Designing a nanobody against a DUF3791 domain-containing protein

The starting design is a 123-residue nanobody set against a mostly helical, acidic face of a DUF3791 domain-containing protein from Lachnospiraceae.

Target: MSYQRRLINYTIACVNEFAEAFNLNVKEAYRYLRDFKGIEFLKDFYEEEYLLSFDNVVEDLQALCRRNGGTI

Starting design: QVQLQESGGGLVQPGGSLRLSCAASGDTFGIVSMGWYRQAPGHQRELVAVKSLAGSEAYTESVKGRFTISRDNARKMVYLQMNSLKPEDTAVYYCNAKVLDFDGDTLTKYDYWGQGTQVTVSS

Residues are numbered sequentially along each chain, without an antibody numbering scheme. All structures and binding outcomes here come from computation, not measurement.

The binder's CDR1 touches target F45 and R67, while CDR2 lies along the target from L51 to L64. CDR3 reaches across target K37, E40, D44, F45, E48 and N68, and framework residues Y37 and L47 also meet target E48. Each design is compared with the reference, the best design so far, which is initially this one.

1. V32I lengthens a CDR1 side chain that rests on target F45. The swap is predicted to be harmful, and the reference stands. No reliable pose emerges, so the cause is uncertain, but there may be little room for an extra carbon.

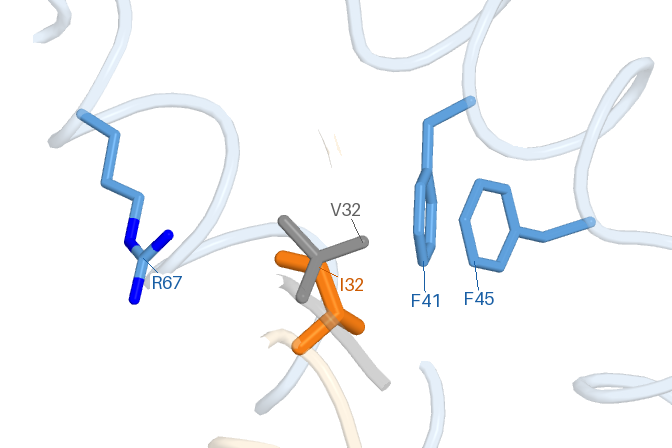
Close-up of V32I with target F41, F45 and R67, showing the old side chain in gray, the new one in orange and target residues in blue. Throughout, dashed lines are the polar contacts of just the one model drawn; a bond that most other predictions lack is treated as absent in the text.

2. S33W and S52H replace two serines: CDR1's S33 grazes target F45, and CDR2's S52 hydrogen-bonds to target D60. Together they are predicted to be harmful and are dropped. The complex cannot be placed with confidence. Two added ring systems may crowd the interface, though neither can be blamed individually.

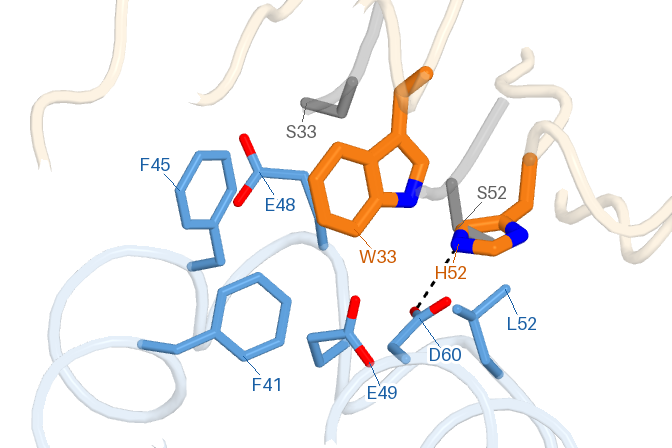
Close-up of S33W and S52H with target F41, F45, E48 and D60.

3. L100W changes a CDR3 leucine that packs only against target F45. This is predicted to be very helpful, and the design becomes the reference. The tryptophan spans target K37, E40, F41, D44, F45 and L64 and hydrogen-bonds to D44. Its broad ring probably covers hydrophobic surface that leucine leaves open, outweighing some lost framework contact with target E48.

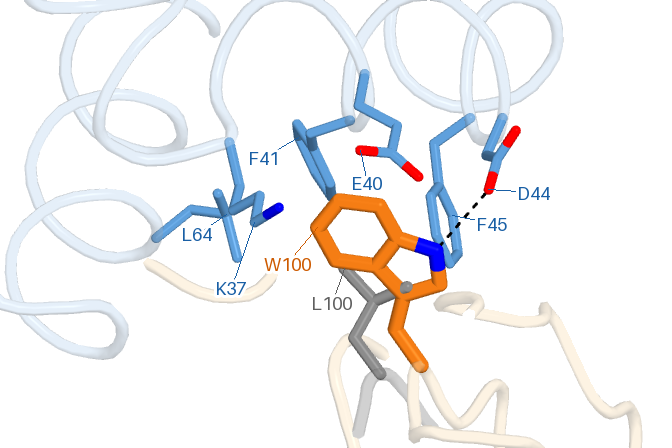
Close-up of L100W with target K37, E40, F41, D44, F45 and L64.

4. L53R puts a positive charge in CDR2, where leucine packs on target A63 and L64 and its backbone hydrogen-bonds to target D60. The swap is predicted to be very harmful and is discarded. No dependable pose results. Even on an acidic target, this patch likely needs a nonpolar partner, and nearby target R67 could repel arginine.

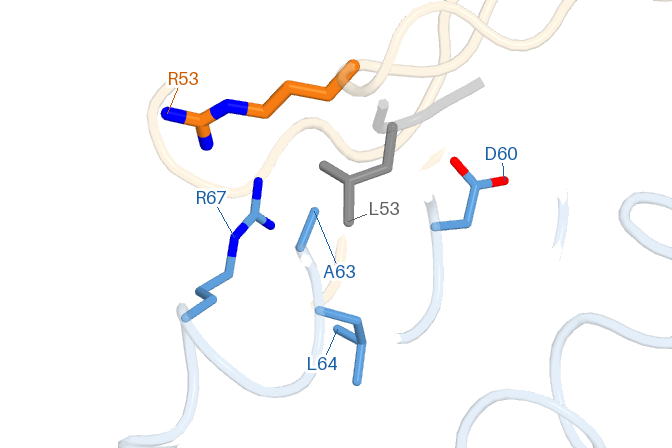
Close-up of L53R with target D60, A63, L64 and R67.

5. S56Y and E57T alter neighbours in CDR2. S56 packs against and hydrogen-bonds to target N56, while E57 only brushes target L52. The pair is predicted to be helpful, and both swaps enter the reference. Y56 lies against target L52, N56 and E59 and hydrogen-bonds to E59, whereas T57 remains peripheral. Wider packing could explain the gain, but so could removing a negative charge near an acidic surface, and this design cannot separate them.

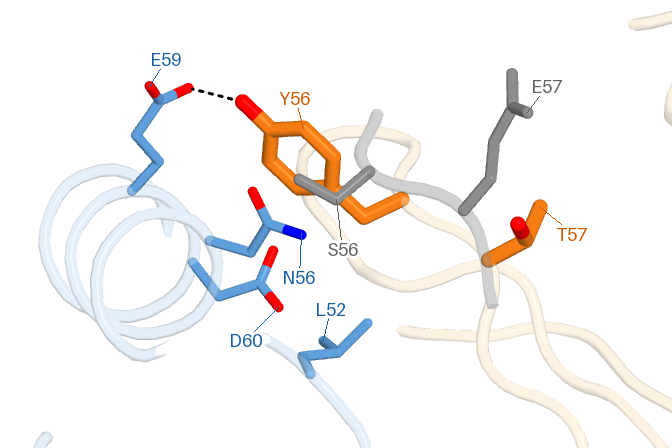
Close-up of S56Y and E57T with target L52, N56, E59 and D60.

6. F102H changes a CDR3 phenylalanine that, in the current reference, lies against target L64, R67 and N68. Predicted to be very harmful, it is set aside. Histidine makes no lasting contact with the target, suggesting that a smaller, more polar ring cannot substitute here.

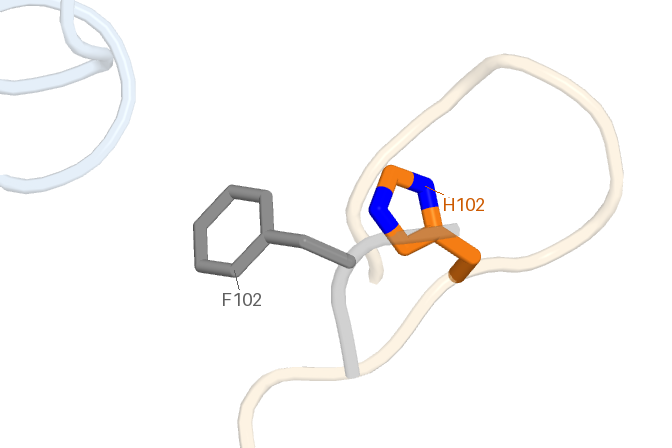
Close-up of F102H, with the old binder laid onto the new pose.

7. F102G removes that same side chain from target L64, R67 and N68 altogether. This too is predicted to be very harmful, leaving the reference unchanged. Glycine holds no steady contact, and binder K109 loses its salt bridge to target E40. Lost packing and a more flexible loop may both contribute.

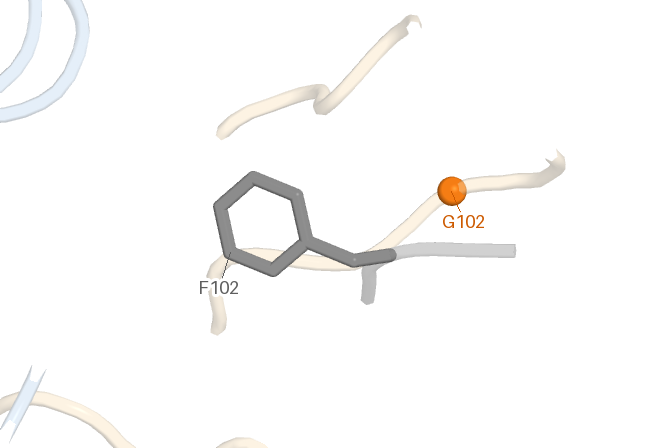
Close-up of F102G, with the old binder laid onto the new pose.

8. V32Y and L53Q come together. Binder V32 now touches target F41 and F45, while L53 sits on target A63 and L64 with its backbone bonded to D60. The combination is predicted to be very harmful and is not kept. There is no trustworthy pose to inspect. Extra bulk at 32 or polarity at 53 would each fit the earlier single swaps.

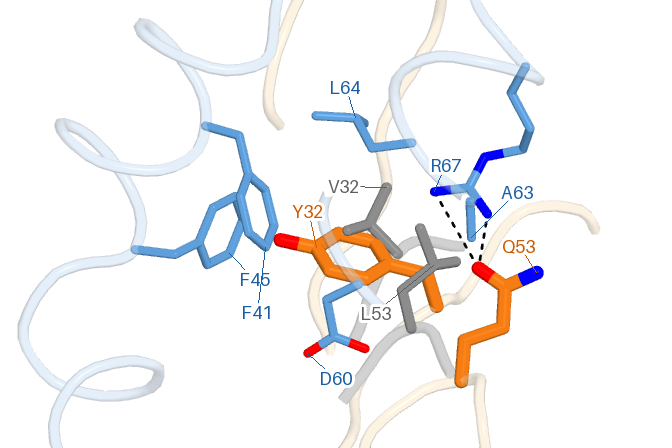
Close-up of V32Y and L53Q with target F41, F45, D60, A63 and L64.

9. L107K replaces a CDR3 leucine that leans on target K37. The design is dropped because the swap is predicted to be harmful. Lysine forms salt bridges with target E40 and D44, but also approaches the like charge of target K43, and binder G30 loses its backbone hydrogen bond to target R67. Exposed salt bridges often gain little in water, and these may not repay the repulsion and lost packing.

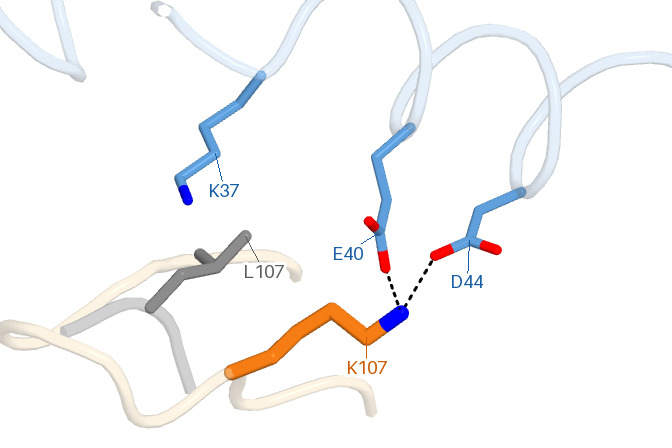
Close-up of L107K with target K37, E40 and D44.

10. W100L restores the original leucine where tryptophan covers target E40, F41, D44, F45 and L64. The reversal is predicted to be very harmful, so tryptophan stays. Leucine reaches only target F45, supporting the idea that broad coverage matters even after the CDR2 changes.

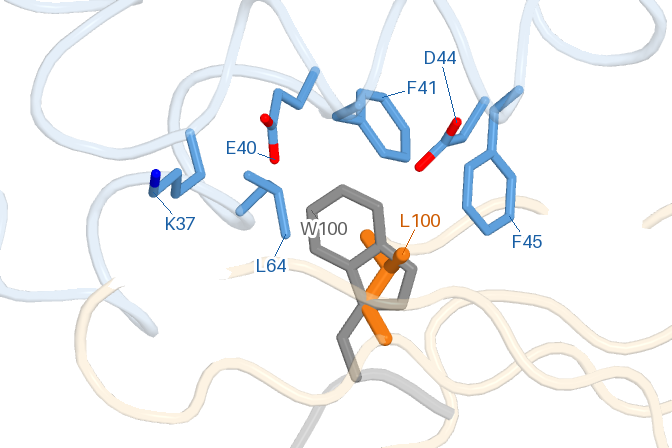
Close-up of W100L with target E40, F41, D44, F45 and L64.

11. S52K exchanges the binder serine that hydrogen-bonds to target D60 for a long, positive side chain. It is predicted to be very harmful, and the reference holds. The pose becomes uncertain. Despite the nearby acids, the charge might end up buried beside target F41 and F45.

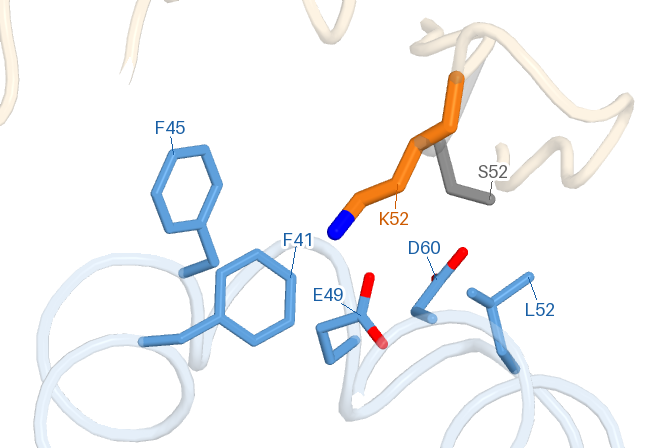
Close-up of S52K with target F41, F45, E49 and D60.

12. S52P trades the same serine, with its bond to target D60, for proline. This swap is also predicted to be very harmful and is rejected. No convincing pose forms. Proline restricts the backbone and lacks an amide hydrogen, so it may distort CDR2.

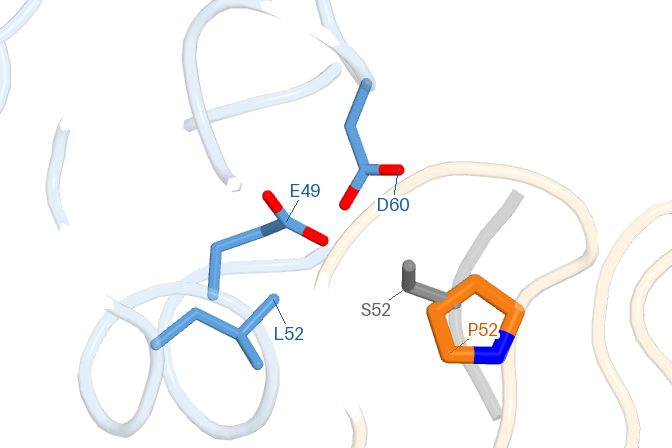
Close-up of S52P with target E49, L52 and D60.

13. W100I puts a branched aliphatic residue in place of the ring spanning target E40, F41, D44, F45 and L64. The result is predicted to be very harmful, and tryptophan is retained. Like leucine, isoleucine touches only target F45, so hydrophobicity without reach appears insufficient.

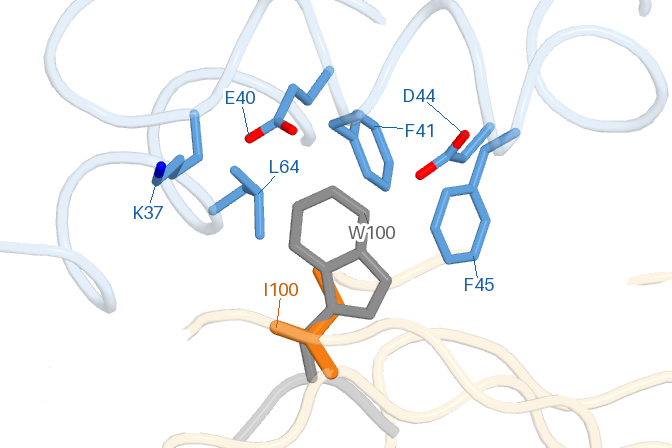
Close-up of W100I with target E40, F41, D44, F45 and L64.

14. A54H enlarges a CDR2 alanine that packs on target E59 and D60 and hydrogen-bonds to D60 through its backbone. The swap is predicted to be very harmful and goes no further. Without a credible pose the reason is tentative, but a ring could prevent the close approach this bond requires.

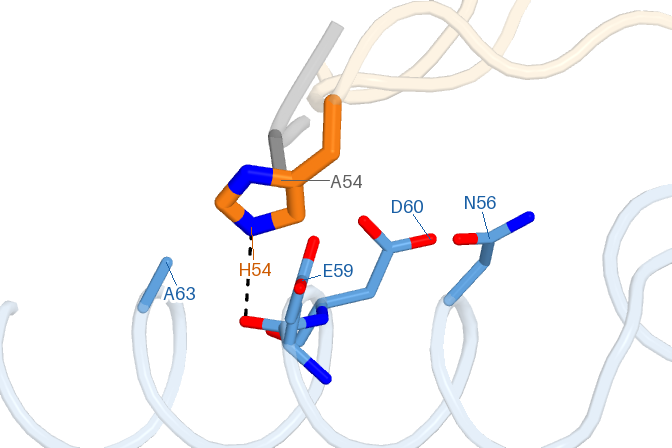
Close-up of A54H with target N56, E59, D60 and A63.

15. F102N offers a small amide in place of the phenyl ring on target L64, R67 and N68. It is predicted to be very harmful, so phenylalanine remains. Asparagine merely skims target N68. As with histidine and glycine, the likely cost is the loss of a large nonpolar surface.

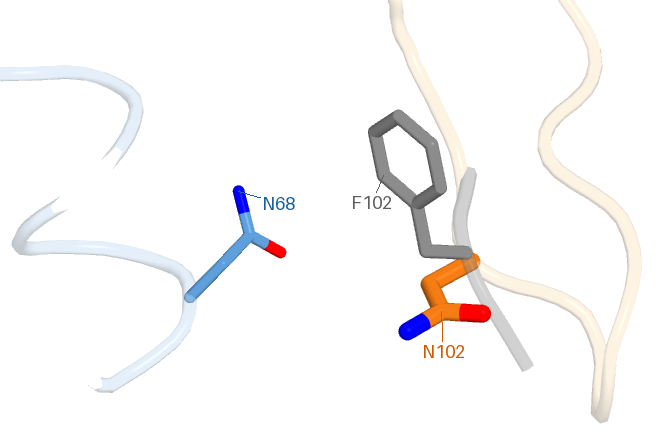
Close-up of F102N with target N68.

16. S52M places a flexible, nonpolar side chain where serine hydrogen-bonds to target D60. This is predicted to be helpful, and the design becomes the reference. Methionine gives up that bond but packs against target F41, F45 and E48, while binder S33 and L53 gain contact with target F45 and F41, respectively. It probably fills a hydrophobic space without lysine's charge, proline's backbone restriction or histidine's rigid polar ring.

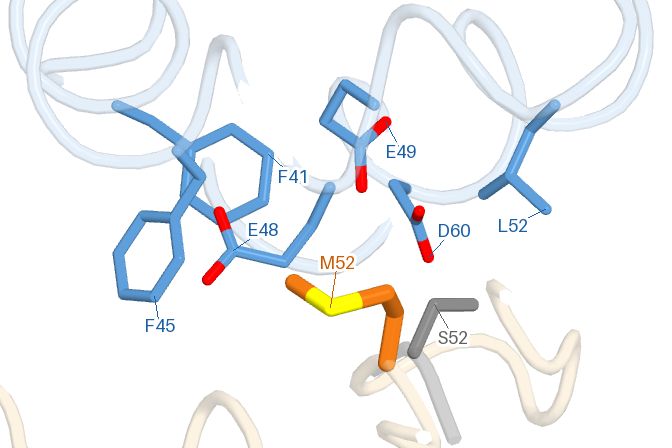
Close-up of S52M with target F41, F45, E48 and D60.

The best design overall carries S52M, S56Y, E57T and L100W. Its modelled interface is confident, and it is predicted to be a large improvement on the start.

Final design: QVQLQESGGGLVQPGGSLRLSCAASGDTFGIVSMGWYRQAPGHQRELVAVKMLAGYTAYTESVKGRFTISRDNARKMVYLQMNSLKPEDTAVYYCNAKVWDFDGDTLTKYDYWGQGTQVTVSS

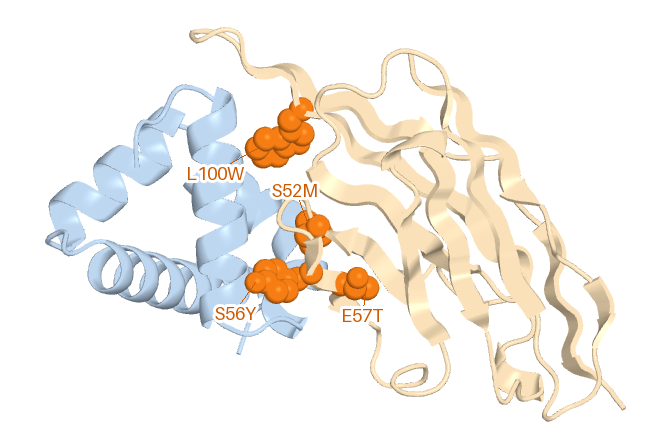
The whole final complex, with the target in pale blue, the binder in pale orange and side chains that differ from the start as orange spheres.

The predictions favor a binder that covers the target's hydrophobic patch at F41, F45 and L64. That means a broad aromatic at binder position 100, flexible methionine at 52 and nonpolar leucine at 53, with phenylalanine at 102 reaching toward target N68. Small residues are favored at binder positions 32 and 54, beside target F45 and D60 respectively. At the edge, binder Y56 and T57 are favored as a pair, with tyrosine bonding to target E59.

The predictions argue against shrinking binder positions 100 or 102, enlarging 32 or 54, or putting proline at 52. They also discourage adding positive charge simply because the target is acidic: at binder positions 52, 53 and 107, uncharged side chains that pack fare better.